The target is a putative minor capsid protein from Niallia, or possibly one domain of it. The site combines an N-terminal loop with a neighboring patch of strands and a further loop, offering both nonpolar and charged side chains.

Target sequence: MVKVKPIPKKVLPHSIEYERYSGEGRNGPTYDMAITVNNVRIEPTSEKVVDSNGEQIQLKSKLFIDAVNSAPTVHLKEKSIVHFNGNDYYIQSVAPFYANSSMVHHWELRLI

Starting 69-residue minibinder: MEESEIEEYVKEYLEYFAELFGIDYSIASKKEIEEGLKKIEEKVKKNSSYKSLFKILLMIFQVYLREEQ

Structure prediction before any mutation:
């Protein structure tokens, strides 16, 4: 059974600034120090998802992060902030994807 | 060398899905690859677990098409 290669850098042309959600502080949410993550892919989308209240949420973008070629590795968490091209996005969900291995091949993130 | 590398990616990703879904396919031509991708797409639409990886295959194939021109 052949492992699927990491996502090639040719389709990961973007860099983001990532601030991990660390909890709620007195003045609202708090975040870890921003980290630049290179070799990612962010795409606009018109996809909608349904939240826990049954309300549709319009996604702004999807973000692809490869377990090997995207660097550095960061801990991905819902509610975290992604900065790209002058826009701020919040991570609505983090989905790990496995090919034919127990290790994550890549993540797809829904950004709002 | 880059063209050989991207062609390898197309082959590997396509082979993964073909094995997964039991699809017969050919890589002898661009048209045959596109026919295989369409068959895989029909299977992926019914199984969201593979949607992300299939999108990546499509992105890789778009690079392949550009480099073959």
């Amino acid at each position: 059974m052949v492992k699927v290669k990491p996502i090639p850098k040719k389709v990961l042309p973007h860099s983001i600034e990532y601030e991990r959600y660390s909890g709620e502080g007195r003045n609202g949410p708090t975040y870890d120090m921003a980290i630049t993550v290179n070799n990612v892919r962010i795409e606009p989308t018109s996809e909608k998802v349904v939240d826990s209240n049954g309300e549709q949420i319009q996604l702004k973008s999807k973000l692809f992060i490869d377990a090997v070629n995207s660097a550095p590795t960061v801990h991905l968490k819902e509610k975290s902030i992604v900065h790209f091209n002058g826009n701020d996005y919040y991570i609505q969900s983090v989905a790990p994807f496995y090919a034919n291995s127990s290790m994550v091949h890549h993540w797809e993130l829904r950004l709002i | 060398m880059e063209e050989s590398e991207i062609e390898e990616y197309v082959k590997e990703y396509l082979e993964y899905f073909a094995e997964l879904f039991g699809i017969d396919y050919s890589i002898a031509s661009k048209k045959e690859i596109e026919e295989g991708l369409k068959k895989i797409e029909e299977k992926v639409k019914k199984n969201s677990s593979y949607k992300s990886l299939f999108k990546i295959l499509l992105m890789i194939f778009q690079v392949y098409l550009r480099e073959e021109q």

The binder's helix 1 lies along the target's loop, around V4, K5 and P8, while helix 3 reaches the target's F64, F97 and H106. Every structure here, and every gain, loss or tie, is computed rather than measured. Each mutant is compared with the parent sequence, meaning the best design so far.

Does S to P at position 48, with K to M at position 55, strengthen or weaken the complex? In the binder's helix 3, S48 has no lasting target contact and K55 rests against the target's F64. The prediction is that it strengthens it, and both edits are kept. P48 stays off the target, while M55 retains F64. Methionine plausibly suits that ring and removes a positive charge near the target's K62, though proline could also help by stiffening the start of the helix.

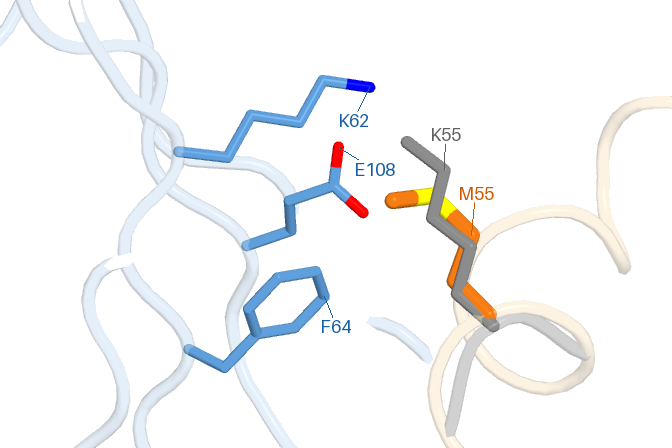
K to M at position 55 beside the target's K62, F64 and E108, with the old side chain gray, the new one orange and the target blue. Each close-up shows one of several predicted models, with close polar atoms joined by dashes; the text follows the consensus of the predictions, so the two can differ.

Do I to V at position 6 and R to E at position 66 compromise binding? Neither original residue, in helices 1 and 3 respectively, holds a steady target contact. Yes, predicted binding suffers. V6 reaches the target's K10 and E66 touches nothing, but the binder's M55 loses F64 and its M59 loses V11 and E43. That loosening of helix 3 may be the cost.

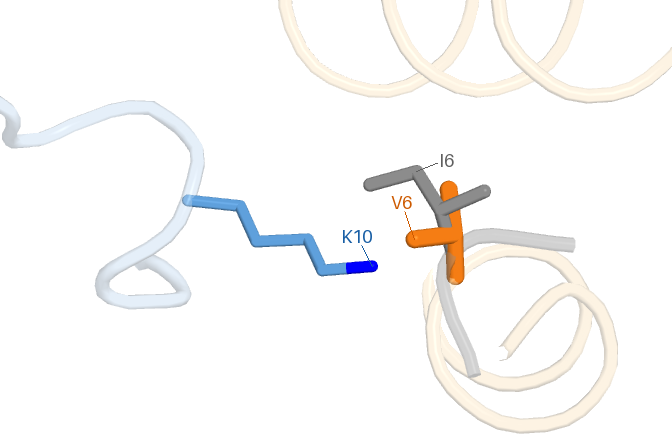
I to V at position 6, with the target's K10.

What do Y to R at position 9 and E to Q at position 67 do to binding? The binder's Y9 lies on the target's K5 and P8, and its E67 forms a salt bridge with K10. They impair it, in the model. R9 keeps both neighbors but puts a positive charge beside K5, and Q67 only grazes K10. Both edits seem ill suited to a lysine-rich loop.

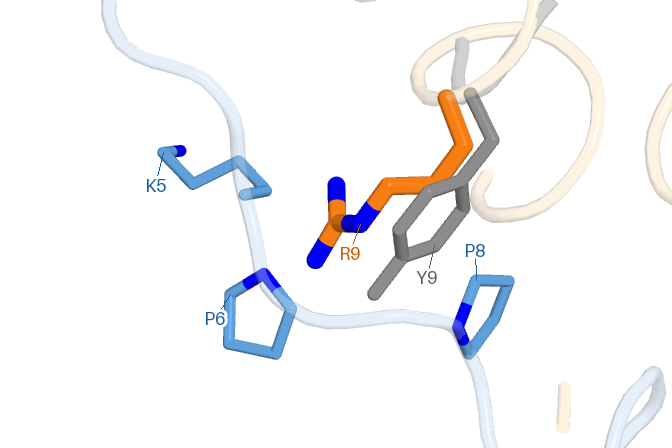
Y to R at position 9, with the target's K5, P6 and P8.

What is the expected outcome of E to D at position 12 with L to E at position 53? The binder's E12 leans on the target's K5, and L53, in helix 3, on H106. Probably much weaker binding. The mutant cannot be placed on the target with confidence. Burying a carboxylate where leucine sat is a likely cause, though the shorter acid at 12 may contribute.

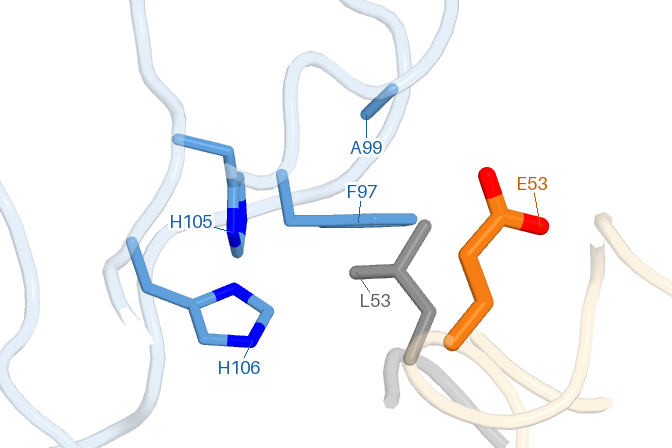
L to E at position 53, with the target's F97, A99, H105 and H106.

Is S to E at position 49, with I to V at position 56, a downgrade from the parent sequence? In helix 3, S49 brushes the target's F97, and I56 nestles against I7, F64 and H106. No, it is predicted to be a lateral move, and the parent stays. E49 still only brushes F97. V56 gives up H106 but holds I7 and F64, which may be enough here.

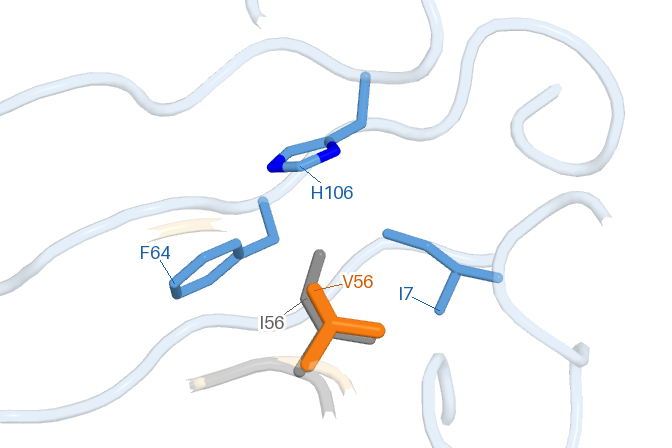
I to V at position 56, with the target's I7, F64 and H106.

Is the complex stronger or weaker with Y to Q at position 13 and S to Y at position 52? The binder's Y13 covers the target's V4 and hydrogen bonds to the K5 backbone, while S52 touches F97 and hydrogen bonds to H106 and E108. Far weaker, by prediction. No reliable binding arrangement emerges. Glutamine lacks the ring that covered V4, and tyrosine may be too large for the serine's niche, so either could be responsible.

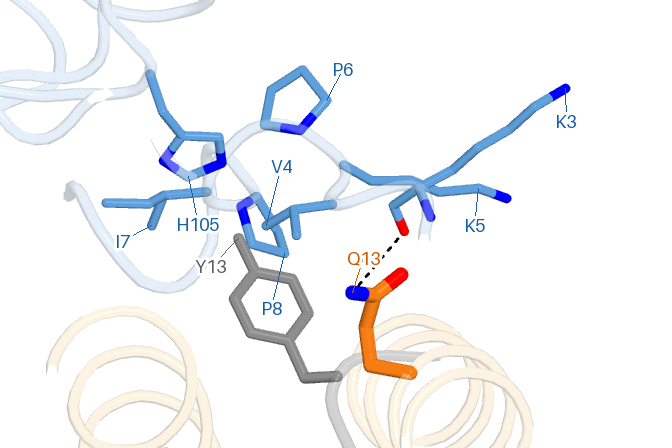
Y to Q at position 13, with the target's loop from K3 to P8 and H105.

Is binding compromised by E to G at position 12, E to R at position 15 and I to M at position 60? The binder's E12 touches the target's K5, E15 has no regular partner, and I60, in helix 3, sits on P8. No, predicted binding strengthens, and all three edits carry forward. G12 skims the target's V2, R15 lies against it, and M60 spans P8 and V11. This added nonpolar coverage may outweigh what the binder's Y16 and E19 lose around V2 and A99.

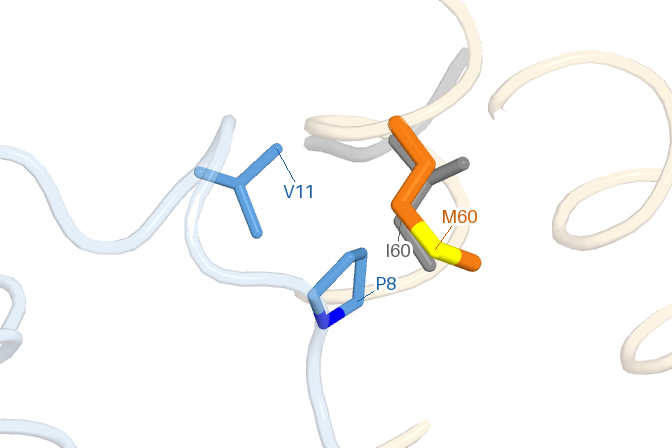
I to M at position 60, with the target's P8 and V11.

How do L to V at position 20 and S to R at position 49 affect binding? L20, in helix 1, makes no steady target contact, and S49 grazes the target's F97. They improve it in the calculation, and both join the parent sequence. V20 remains off the target, and R49 lightly touches F97 and Y98. The benefit may be indirect: the binder's Y16 regains A99, E19 regains V2, and S52 settles against E108.

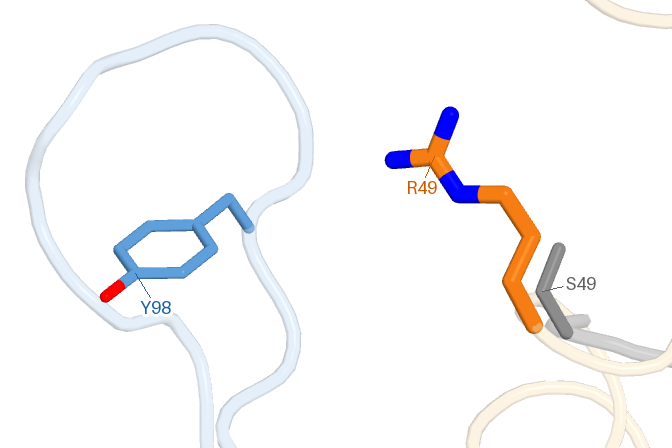
S to R at position 49, with the target's Y98.

What should we expect from E to K at position 2 with L to A at position 57? In this parent, neither E2, in the binder's opening loop, nor L57, in helix 3, consistently touches the target. Probably greatly diminished binding. The replacements make no steady contact either, so contacts do not explain it. Alanine might undermine the binder's own packing, or the new lysine might be repelled by the target's basic loop.

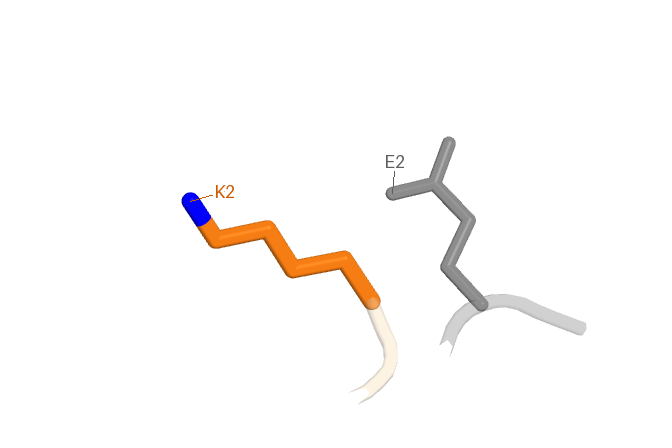
E to K at position 2, with no target residue near enough to draw.

Is a mutant with I to V at position 6, K to E at position 31 and K to Q at position 39 a step down? The binder's I6 grazes the target's P8, and both lysines sit in helix 2, off the interface. Yes, a predicted downgrade. None of the new residues holds on to the target, and losing such a faint contact says little about why.

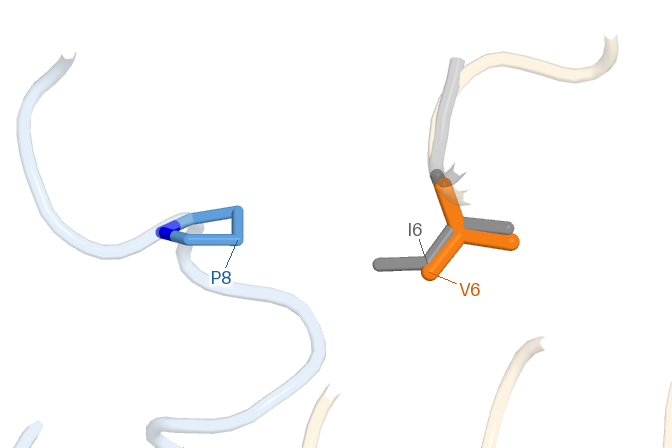
I to V at position 6, with the target's P8.

Does E to D at position 3, with I to V at position 6, strengthen or weaken the complex? E3, in the binder's opening loop, has no steady partner, and I6 just reaches the target's P8. The model says it weakens it. Yet D3 forms a salt bridge with the target's K10, and the binder's V6 and V63 also touch that lysine. These contacts do not explain the loss, but they show that extra contacts are no guarantee.

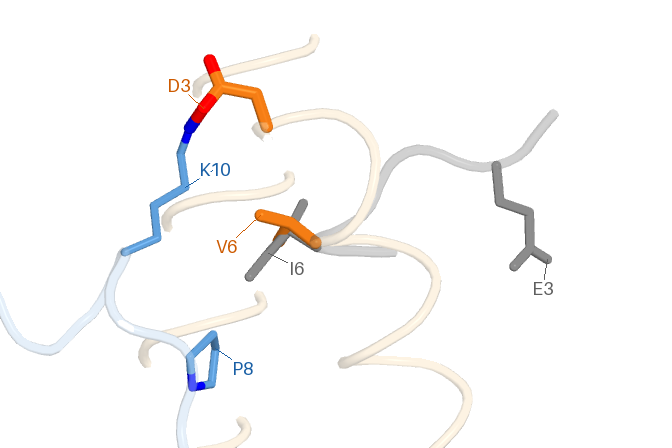
I to V at position 6 and E to D at position 3, with the target's P8 and K10.

Does changing I to V at both positions 6 and 56 compromise binding? The binder's I6 skims the target's P8, and I56 fits against I7 and F64. Yes, the computed binding is poorer. V6 faintly touches K10, V56 keeps only I7, and the binder's Y50 and L53 slip off F97. Valine at 56 was tolerated earlier while it still reached F64, so the different parent or the edit at 6 may matter.

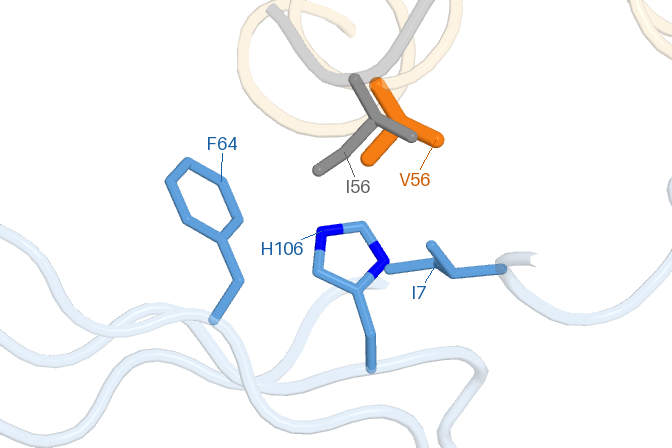
I to V at position 56, with the target's I7, F64 and H106.

What effect do E to L at position 19 and Y to F at position 50 have? E19, in helix 1, touches the target's M1 and V2 and hydrogen bonds to the V2 backbone, while Y50, in helix 3, rests on F97. They impair predicted binding. F50 keeps F97, but L19 retains only its packing against V2. Leucine's side chain cannot hydrogen bond, which is a plausible reason.

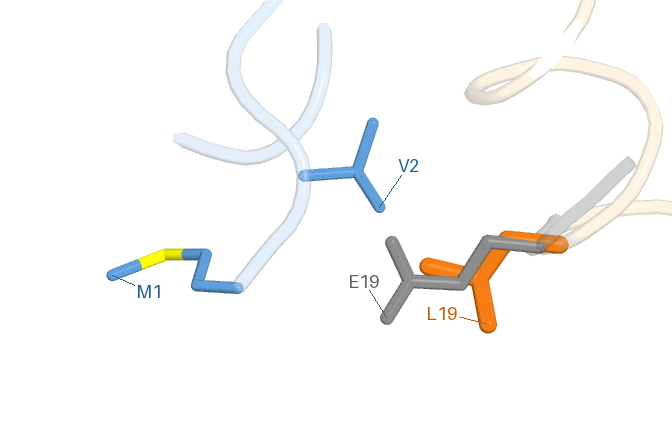
E to L at position 19, with the target's M1 and V2.

What is the likely result of Y to L at both positions 9 and 16? The binder's Y9 lies on the target's K5 and P8, and Y16, further along helix 1, spans V2, V4 and A99. Binding is expected to fall sharply. L9 keeps its partners, but L16 holds only V4, and the binder's E19 and Y50 lose their packing on V2 and F97. Leucine seems too small to bridge the two target loops as Y16 does.

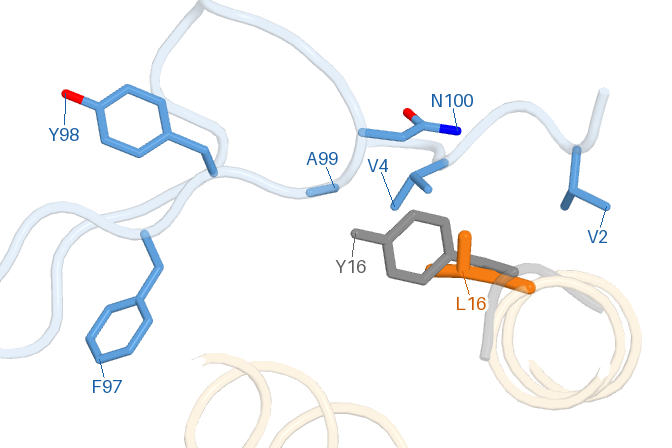
Y to L at position 16, with the target's V2, V4 and F97 through N100.

Should I to V at position 6, with E to A at position 19, count as a downgrade? The binder's I6 brushes the target's P8, and E19 contacts M1 and V2, hydrogen bonding to the latter's backbone. Yes, by prediction. V6 has no steady contact, and A19, like leucine before it, touches V2 without the hydrogen bond. That fits a role for glutamate, although valine at 6 also keeps appearing in weaker mutants, never on its own.

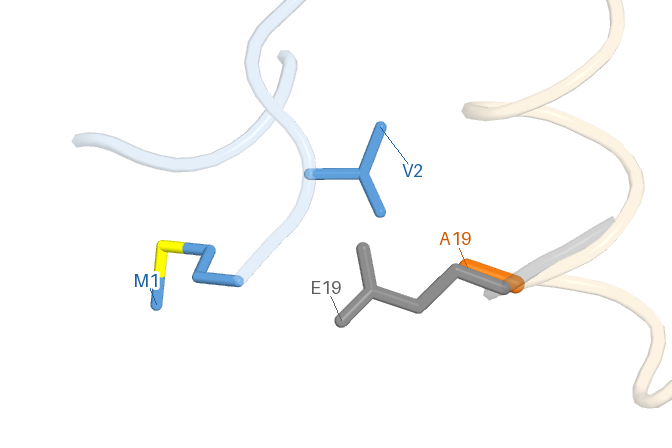
E to A at position 19, with the target's M1 and V2.

Do S to A at position 52 and I to K at position 56 strengthen or weaken the complex? The binder's S52 hydrogen bonds to the target's H106 and E108, and I56 sits against I7 and F64. They weaken the modelled complex severely. No dependable placement on the target remains. Alanine removes the bonding hydroxyl and lysine brings charge into a greasy patch, and either could be decisive.

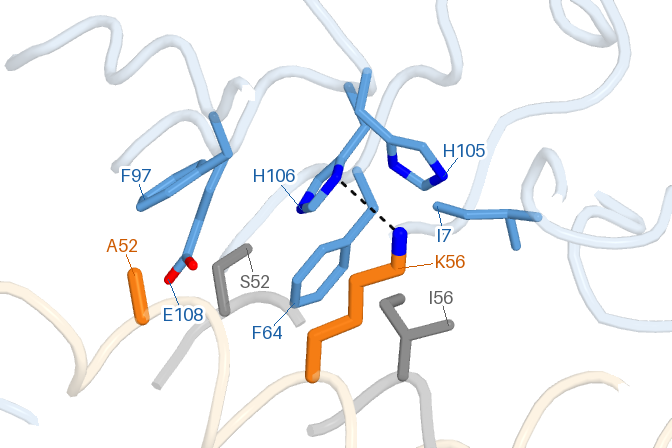
I to K at position 56 and S to A at position 52, with the target's I7, F64, F97, H105, H106 and E108.

The best design overall carries G12, R15, V20, P48, R49, M55 and M60. It is predicted to bind far better than the start, with a confidently modelled interface.

Final sequence: MEESEIEEYVKGYLRYFAEVFGIDYSIASKKEIEEGLKKIEEKVKKNPRYKSLFMILLMMFQVYLREEQ

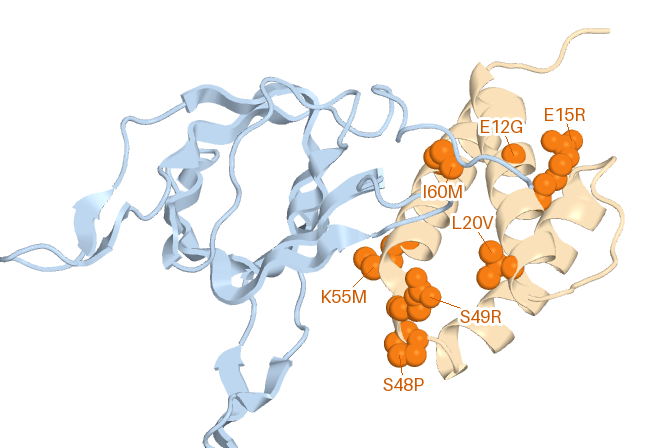
The final complex, with the target pale blue, the binder pale orange and the side chains that differ from the start as orange spheres.

Edits always came in groups, so the lessons for individual positions are inferences. Along helix 1, the predictions favor tyrosines at 9, 13 and 16, covering the target's V2, V4, K5, P8 and A99. They also favor hydrogen bonds to the target's backbone from Y13 and a glutamate at 19.

On helix 3, they favor nonpolar side chains: L53 against the target's V4, F97 and H106, I56 against I7 and F64, and methionines at 55, 59 and 60 across F64, V11 and P8. Position 52 appears to need a small hydrogen-bonding residue for H106 and E108, and an acid at 67 complements K10.

The predictions argue against charge at 53 or 56, positive charge facing the target's lysine-rich loop, and smaller replacements for the helix 1 tyrosines. They also suggest caution about trimming the binder's I6 or L57, however little those residues touch the target.